Biochemist: The target is the alkylphosphonate utilization operon protein PhnA from Streptococcaceae: MTLPKCPHCGSEFTYELSDTTFGCSECGNDFTQADIDNASDKFVVLDSVGTELADGDDVIIVQDLPVKGMPKPIKKGTKAKNIRINENGKNGHFIDAKIDGFGAIGLKGSVVKKG

The starting antibody Fv, numbered sequentially along each chain, is: VH: EVQLVESGGGLVQPGGSLRLSCAASGFTFYDYDMNWVRQAPGKGLEWVGEIASKSIVVTTHYAESVKGRFTISRDDSKNSLYLQMNSLKTEDTAVYYCARYNYGKRSRSHYGFYLDPWGQGTTVTVSS VL: DIVMTQTPLSLSVTPGQPASISCKSSQSFPPRAARYIINWVLQKPGQSPQRLIYELSKSASGVPDRFSGSGSGTDFTLKISRVEAEDVGVYYCMQQLFPYTFGQGTKLEIK

Modelled complex:
């Protein structure tokens, strides 16, 4: 059995301190199974109905979306293929999509449905 | 200090209109989605609606009970959030709070998704 | 709309004793989704609401360690290990898929 990676620095050089605690020889922090569980949680982006989205998914726009500087909105029902998840998206705009006529657009999960 | 201050509440007759304001300070207002939540006298919290941060794409969402009657808007140059209430009903009587929706980063895998802060509220009374 | 049902609606607790508030949703949430959807909010007497628990189980800044949240599926729980006088108020669970909805609230009082 391999020892867990340090949740603070990611080092594989860890050791058991007790049945419930571990130490990291790289950063010097101690950690517990709870710390490991919290650190192993992945960044999750949800669509408008709570379905998890991932890189490469296709989505359908669920409402008309006005776009700054564009004469027409993105229409409800528009499909955006092969999305990318961007953890650095501003204020929940974690979905990078390319939409014909609009180019690259950052979207919120709340305005799409996996499809 | 991050602050939200609501204003514009008052007494209005059924069928009337009223416009609420929420003045924001202490943070970069245009980066945040903003919400209205109300609380009828002696009752629980009821979400009214949200307007997304100003970006290339503009979105709003409303509770079914207010859809078509209420309009949320924002003026990022004035750090202000607005709620236009039309065709008011007695059941719209409540304290109205504005609240900031947070997507703040805290760890590699954890974002907070929560309303904070809340304003102190402004009271709307719809009565004949 | 997703309905959030809290029990009990009122709770009277002797100081130092534990308290537990249940919140059931009308829709099941997978564990990974629930942490981005489920929050707990506290409204102290005469005050505006304030965040209490976010991401299902994480205490907000300034919230004592005696508060904890948990749950999965449709069942979510807020626990207070030792109730103190300052804990009086109304506790709401909240879900954050549009339209956002709150539970009915649980009023906590001291015996």
């Amino acid at each position: 059995m391999t020892l867990p990676k340090c949740p603070h620095c990611g080092s594989e050089f860890t050791y058991e301190l007790s049945d419930t605690t571990f130490g990291c020889s790289e950063c010097g922090n101690d950690f517990t199974q709870a710390d490991i569980d919290n650190a192993s949680d992945k960044f999750v982006v949800l669509d408008s109905v709570g379905t998890e989205l991932a890189d490469g998914d296709d989505v359908i726009i669920v409402q008309d979306l006005p776009v700054k500087g564009m004469p027409k909105p993105i229409k409800k029902g528009t499909k955006a293929k092969n999305i990318r998840i961007n953890e650095n998206g501003k204020n929940g705009h974690f979905i990078d999509a390319k939409i014909d006529g609009f180019g690259a657009i950052g979207l919120k999960g709340s305005v799409v449905k996996k499809g | 200090e991050v602050q939200l201050v609501e204003s514009g509440g008052g007494l209005v007759q059924p069928g009337g209109s009223l416009r609420l304001s929420c003045a924001a300070s202490g943070f970069t207002f245009y980066d945040y989605d903003m919400n209205w939540v109300r609380q009828a006298p002696g009752k629980g919290l009821e979400w009214v609606g949200e307007i997304a941060s100003k970006s290339i794409v503009v979105t709003t969402h409303y509770a079914e009970s207010v859809k078509g009657r209420f309009t949320i808007s924002r003026d990022d140059s004035k750090n202000s959030l607005y709620l236009q209430m039309n065709s008011l009903k007695t059941e719209d009587t409540a304290v109205y709070y504005c609240a900031r929706y947070n997507y703040g980063k805290r760890s590699r895998s954890h974002y907070g998704f929560y309303l904070d802060p809340w304003g102190q509220g402004t009271t709307v009374t719809v009565s004949s | 709309d997703i309905v959030m049902t809290q029990t009990p609606l009122s709770l009277s607790v002797t100081p130092g004793q534990p308290a537990s508030i249940s919140c059931k949703s009308s829709q099941s949430f997978p564990p990974r989704a629930a942490r981005y959807i489920i929050n707990w909010v506290l409204q102290k007497p005469g005050q505006s609401p304030q965040r209490l628990i976010y991401e299902l189980s994480k205490s907000a800044s300034g919230v004592p360690d005696r508060f904890s949240g948990s749950g999965s599926g449709t069942d979510f729980t807020l626990k207070i290990s030792r109730v103190e006088a300052e804990d009086v108020g109304v506790y709401y669970c909240m879900q954050q898929l549009f339209p956002y909805t709150f539970g009915q609230g649980t009023k906590l009082e001291i015996k």

Structural biologist: Every structure and binding outcome here is computed rather than measured.

Biochemist: Is heavy-chain Tyr30→Val worth pursuing for predicted binding?

Structural biologist: Not for binding, which is predicted to stay about the same. Neither residue makes a steady contact with the target, so the ring probably contributes little. Tyr30 stays.

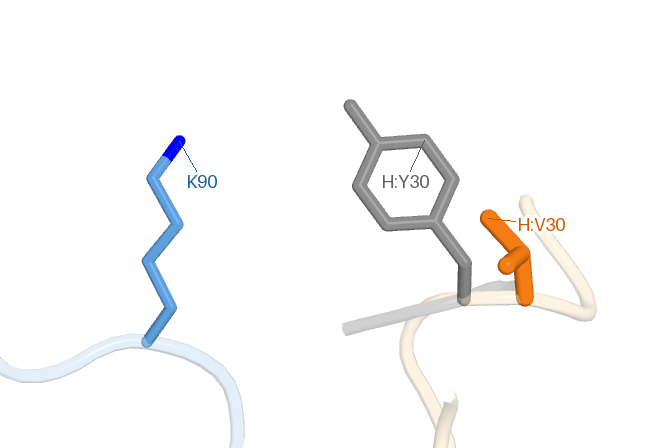
Heavy-chain Tyr30→Val with target Lys90, showing the old side chain in gray, the new one in orange and the target in blue. Throughout, dashed lines are the polar contacts of just the one model drawn; only those that persist from model to model count as bonds in the text.

Biochemist: What would you expect from heavy-chain Val58→Phe?

Structural biologist: Expect weaker binding, likely. Val58, in CDR-H2, forms a backbone-to-backbone hydrogen bond with target Pro66. A bulky ring might disturb that pairing, but the variant cannot be placed reliably on the target, so this is a guess. Valine stays.

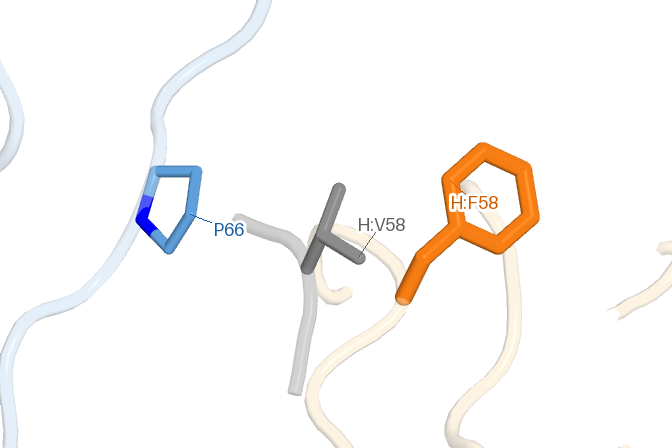
Heavy-chain Val58→Phe laid onto the earlier pose, with target Pro66.

Biochemist: Does heavy-chain Ser53→Ala impair predicted binding?

Structural biologist: No, it improves predicted binding, making this the best design so far. Serine only grazes target Asn91 and His93, whereas alanine packs against Asn91, and nearby heavy-chain Ser55 gains contact with His93. Dropping the hydroxyl may let CDR-H2 settle closer to this target loop.

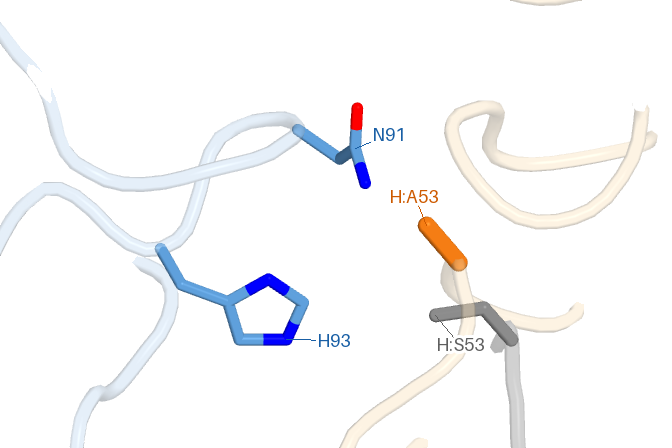
Heavy-chain Ser53→Ala with target Asn91 and His93.

Biochemist: With Ala53 in place, is heavy-chain Ser55→Met worth pursuing?

Structural biologist: No, it is predicted to bind worse. Methionine keeps serine's contact with target His93 and also reaches Lys90. Holding a long, flexible side chain against this polar patch may cost more than the extra contact returns. Ser55 stays.

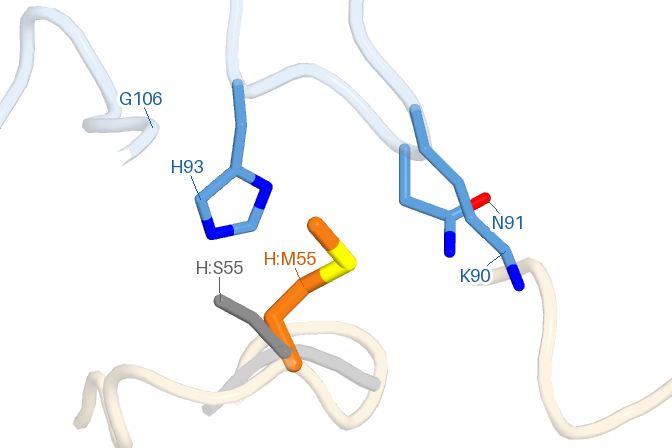
Heavy-chain Ser55→Met with target Lys90, Asn91, His93 and Gly106.

Biochemist: What should I expect if heavy-chain His110→Asn is applied?

Structural biologist: Expect roughly unchanged binding. The pose shifts, but neither residue at this CDR-H3 position holds a steady target contact. The mutation is set aside.

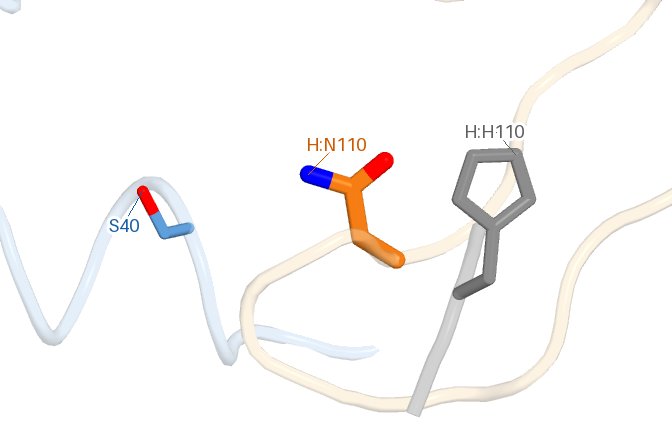
Heavy-chain His110→Asn with target Ser40, the old binder laid onto the new pose.

Biochemist: Does heavy-chain Ser55→Gly + Tyr103→Pro impair modelled binding?

Structural biologist: No, modelled binding is left about intact. Glycine trades serine's packing against target His93 for a glancing contact with Lys68. Heavy-chain Tyr103 lies against target Asn91, Gly92 and Phe94 and hydrogen-bonds to Lys108, while proline keeps only Asn91, in a shifted pose. The tyrosine's contacts may be dispensable, though the two mutations could offset each other. Neither is kept.

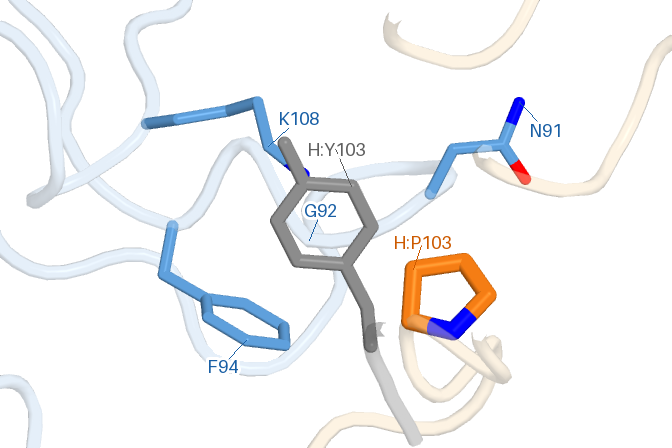
Heavy-chain Tyr103→Pro with target Asn91, Gly92, Phe94 and Lys108.

Biochemist: Is heavy-chain Tyr103→Leu worth pursuing?

Structural biologist: Yes, it is predicted to bind better and becomes the best design so far. Leucine gives up tyrosine's packing and hydrogen bond and merely brushes target Phe94, so its own contacts don't explain the gain. Heavy-chain Val57 now meets target Leu107, which suggests that the benefit lies in how CDR-H2 sits.

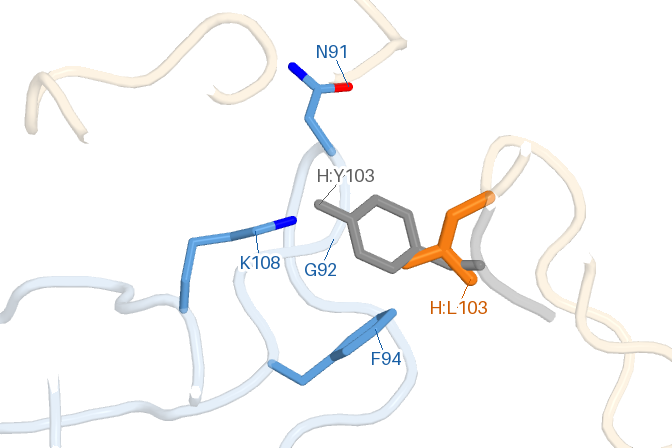
Heavy-chain Tyr103→Leu with target Asn91, Gly92, Phe94 and Lys108.

Biochemist: What would you expect from adding light-chain Tyr36→Leu?

Structural biologist: Expect much the same binding. This CDR-L1 tyrosine rests against target Val44. Leucine touches both Val44 and Leu46, and heavy-chain Ser109 picks up target Asp41. Either side chain seems to supply enough nonpolar surface for this hydrophobic patch, and Tyr36 stays.

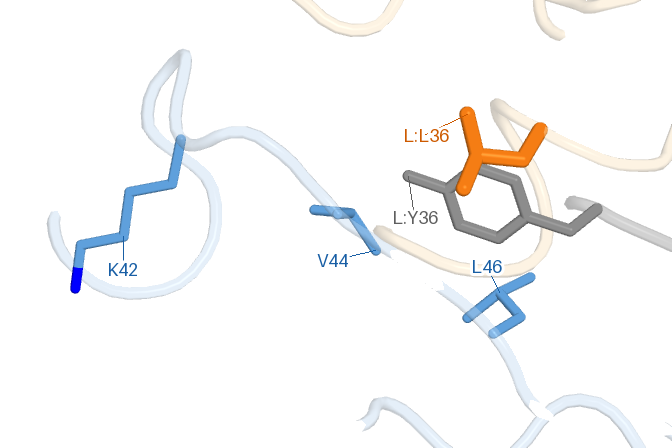
Light-chain Tyr36→Leu with target Lys42, Val44 and Leu46.

Biochemist: Does heavy-chain Thr59→Leu impair predicted binding?

Structural biologist: Yes, predicted binding is far worse. Threonine sits lightly among target Leu65, Lys108, Ser110 and Val111. Leucine packs against Val111, but heavy-chain Ala52, Ser55 and Val57 lose their contacts with target Lys108, His93 and Leu107, respectively. Heavy-chain Lys54 also approaches target Lys68, bringing two positive charges together. The larger side chain probably pushes CDR-H2 out of place, so Thr59 stays.

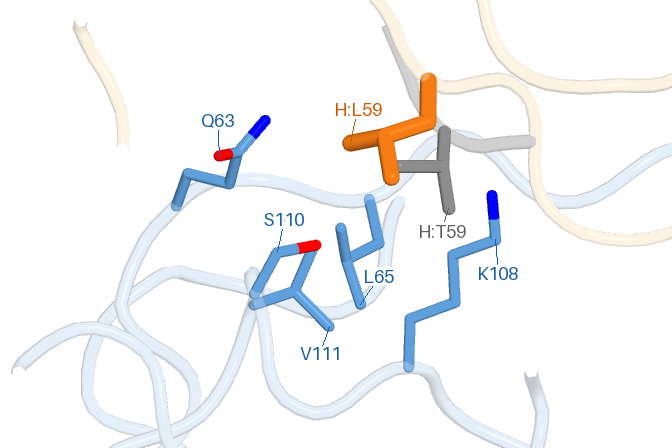
Heavy-chain Thr59→Leu with target Gln63, Leu65, Lys108, Ser110 and Val111.

Biochemist: Is the heavy-chain Val57→Tyr design worth taking further?

Structural biologist: No, it is predicted to bind worse. Valine fits against target Leu65, Ile105 and Leu107. Tyrosine keeps those, adds Val67 and His93, and hydrogen-bonds to the Lys108 backbone, but the pose shifts. Heavy-chain Ala52 leaves target Lys108, and heavy-chain Lys54 loses its backbone hydrogen bond to target Asn91 while nearing the like-charged Lys68. The ring seems to gain contacts at the loop's expense, so Val57 stays.

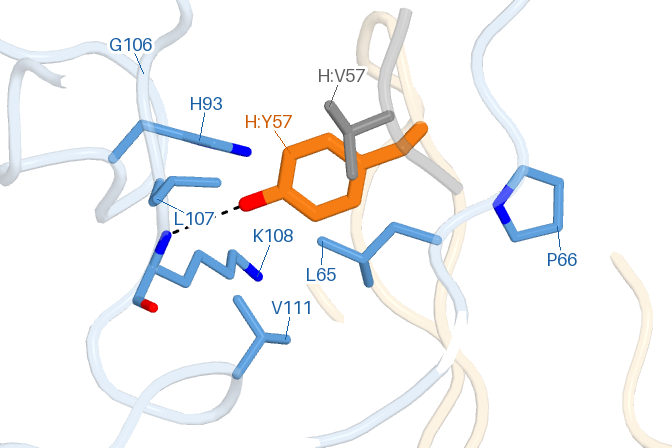
Heavy-chain Val57→Tyr with target residues including Leu65, His93, Leu107 and Lys108.

Biochemist: What would you expect with heavy-chain Asp31→Asn?

Structural biologist: Expect roughly unchanged binding. Both residues only skim target Asn91, so the charge at this CDR-H1 position appears to matter little. Heavy-chain Val57 loses contact with target Leu107 without a clear penalty. The mutation isn't kept.

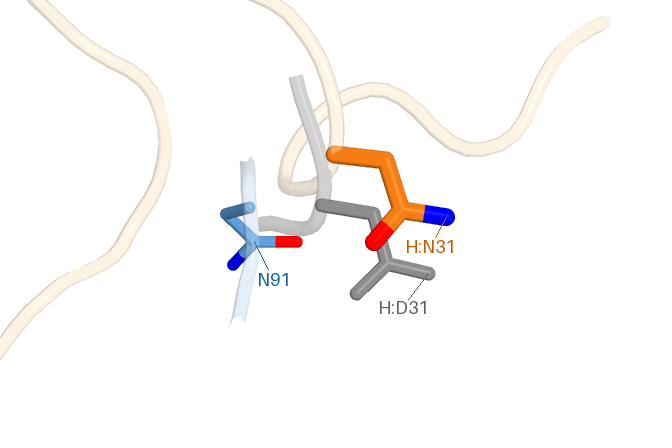
Heavy-chain Asp31→Asn with target Asn91.

Biochemist: Does light-chain Arg32→His + Arg35→Tyr impair computed binding?

Structural biologist: Yes, computed binding is impaired. Arg32 forms a salt bridge with target Glu52, despite lying near the positive Lys42, while histidine only grazes Val44 and Glu52. Position 35 swaps faint contacts with target Asp37, Ser40 and Asp41 for one with Gly10. The pose shifts, and light-chain Ala33 leaves target Leu46. The lost salt bridge is a plausible cause, but neither mutation is tried alone. Both arginines stay.

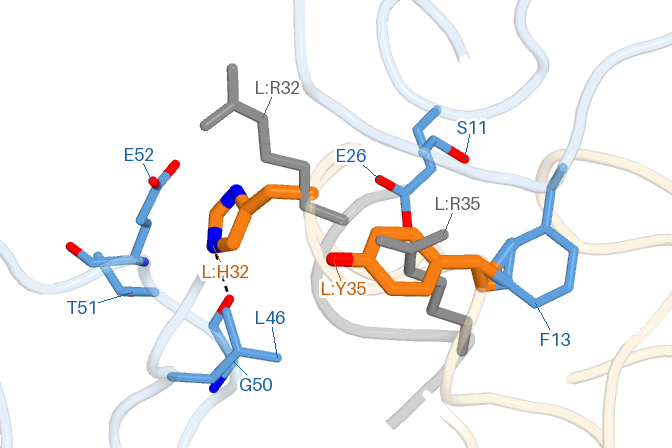
Light-chain Arg32→His + Arg35→Tyr with target residues including Leu46, Gly50 and Glu52.

Biochemist: Is heavy-chain Arg108→Tyr worth pursuing?

Structural biologist: Not for binding, where the prediction is about the same. The arginine's salt bridge to target Glu87 gives way to a light touch on Phe43, and the pose shifts. That bridge may be worth little, as is common when water competes for the charges. Arginine stays.

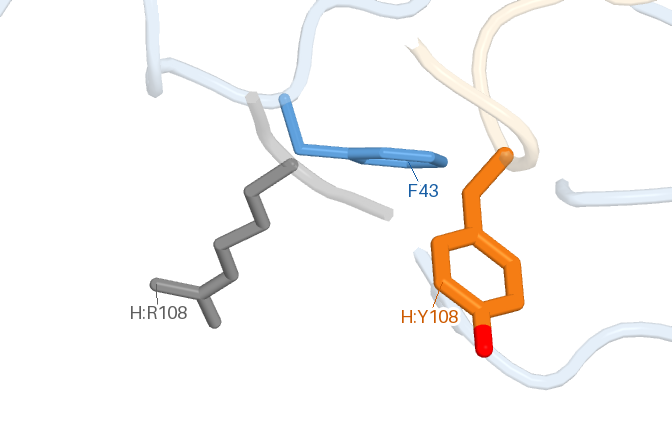
Heavy-chain Arg108→Tyr with target Phe43, the old binder laid onto the new pose.

Biochemist: What would you expect from heavy-chain Ala52→Asn + Thr59→His?

Structural biologist: Expect weaker binding, likely. Asparagine keeps alanine's contact with target Lys108 and adds a hydrogen bond to His93. Histidine presses against target Leu65, Lys108 and Val111, which threonine only brushes. However, heavy-chain Val58 loses its packing with target Lys68, and heavy-chain His61 its hydrogen bond to target Ser110. Crowding may be responsible, though neither mutation can be singled out. Both are dropped.

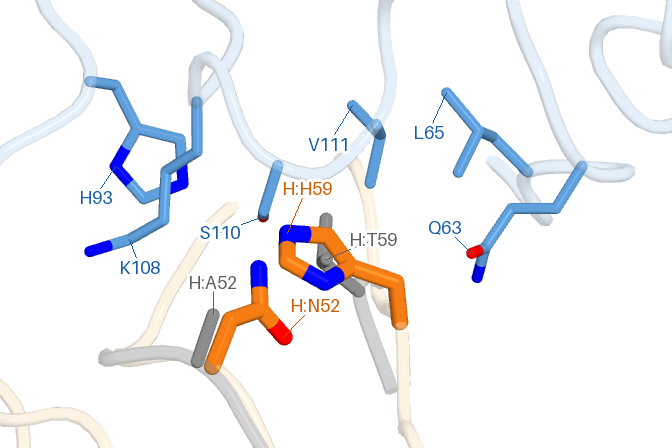
Heavy-chain Ala52→Asn + Thr59→His with target residues including Leu65, His93, Lys108 and Val111.

Biochemist: Does heavy-chain Asp31→Tyr impair predicted binding?

Structural biologist: No, predicted binding improves, and this becomes the best design so far. Tyrosine, like aspartate, hardly reaches target Asn91, so local contacts don't explain it. Since asparagine makes little difference here, removing the charge is probably not enough. The pose shifts, and the ring may favor that new placement.

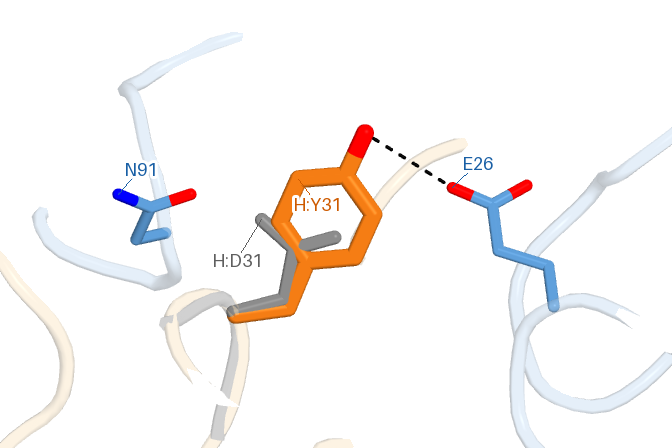
Heavy-chain Asp31→Tyr with target Glu26 and Asn91, the old binder laid onto the new pose.

Biochemist: Is heavy-chain Ser109→Ala worth adding to that?

Structural biologist: Not for binding, which is predicted to be essentially unchanged. Serine has no steady partner and alanine just grazes target Ser40, so the hydroxyl appears unimportant. Ser109 stays.

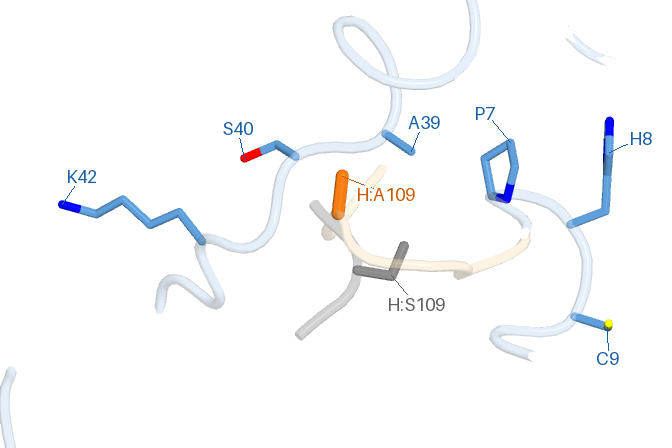
Heavy-chain Ser109→Ala with target residues including His8, Ala39, Ser40 and Lys42.

Biochemist: What would you expect from heavy-chain His110→Asn + light-chain Phe98→His?

Structural biologist: Expect stronger binding, probably, and both are kept. Heavy-chain position 110 loses faint contacts with target Lys42 and Phe43, while light-chain position 98 goes from packing against target Ser110 to skimming it. These contacts don't explain the gain. His110→Asn alone is neutral in an earlier design, which hints at Phe98→His, but the background differs, so the credit stays with the pair.

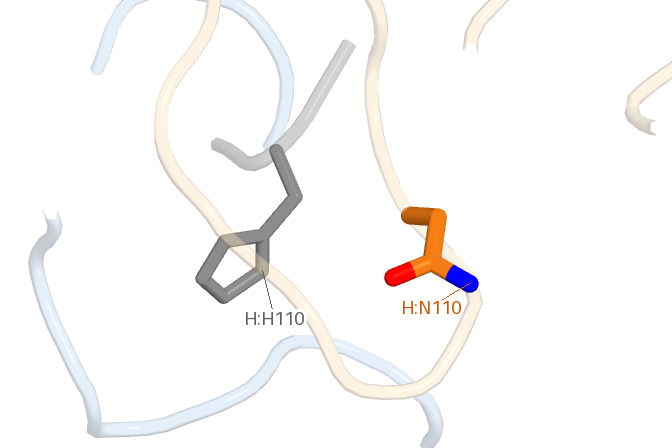
Heavy-chain His110→Asn, the old binder laid onto the new pose, with no target residue close enough to draw.

Biochemist: Which design is best overall?

Structural biologist: That last one, which is predicted to bind far better than the start. It carries heavy-chain Asp31→Tyr + Ser53→Ala + Tyr103→Leu + His110→Asn and light-chain Phe98→His: VH: EVQLVESGGGLVQPGGSLRLSCAASGFTFYYYDMNWVRQAPGKGLEWVGEIAAKSIVVTTHYAESVKGRFTISRDDSKNSLYLQMNSLKTEDTAVYYCARYNLGKRSRSNYGFYLDPWGQGTTVTVSS VL: DIVMTQTPLSLSVTPGQPASISCKSSQSFPPRAARYIINWVLQKPGQSPQRLIYELSKSASGVPDRFSGSGSGTDFTLKISRVEAEDVGVYYCMQQLHPYTFGQGTKLEIK

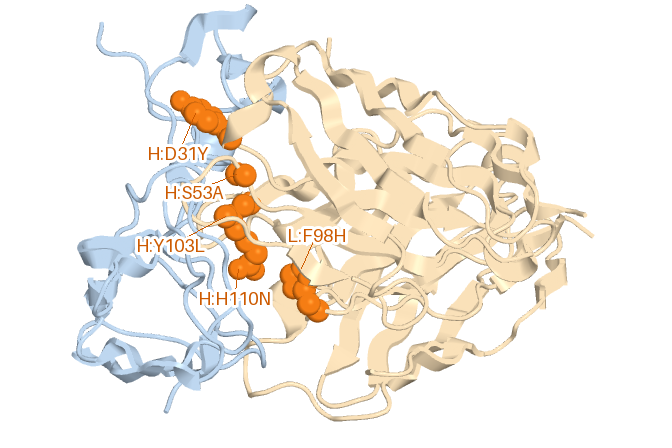
The final complex, with the target in pale blue, the binder in pale orange and side chains that differ from the start as orange spheres.

Biochemist: So what does this target want from a binder?

Structural biologist: The predictions favor a compact, closely fitting CDR-H2. Heavy-chain Ile56 and Val58 pair their backbones with target Lys68 and Pro66, while heavy-chain Val57 covers the hydrophobic target residues Leu65, Ile105 and Leu107. Small side chains suit heavy-chain positions 52, 53, 55 and 59, which meet target Lys108, Asn91, His93 and Val111, respectively.

Around that loop, they favor leucine at heavy-chain 103, against target Phe94, and tyrosine at heavy-chain 31, which in the final model packs against and hydrogen-bonds to target Glu26. Heavy-chain Asp33, never varied, pairs with target Lys108. Light-chain Ala33, Tyr36, Ile37 and Leu97 offer nonpolar surface to the target stretch from Val44 to Gly50, and light-chain Arg32 pairs with target Glu52. Heavy-chain Asn110 and light-chain His98 are favored together, for unclear reasons.

The predictions argue against replacing both light-chain Arg32 and Arg35, and above all against added bulk in CDR-H2. Every design that enlarges a side chain there is predicted to bind worse, even when the new residue makes more contacts of its own.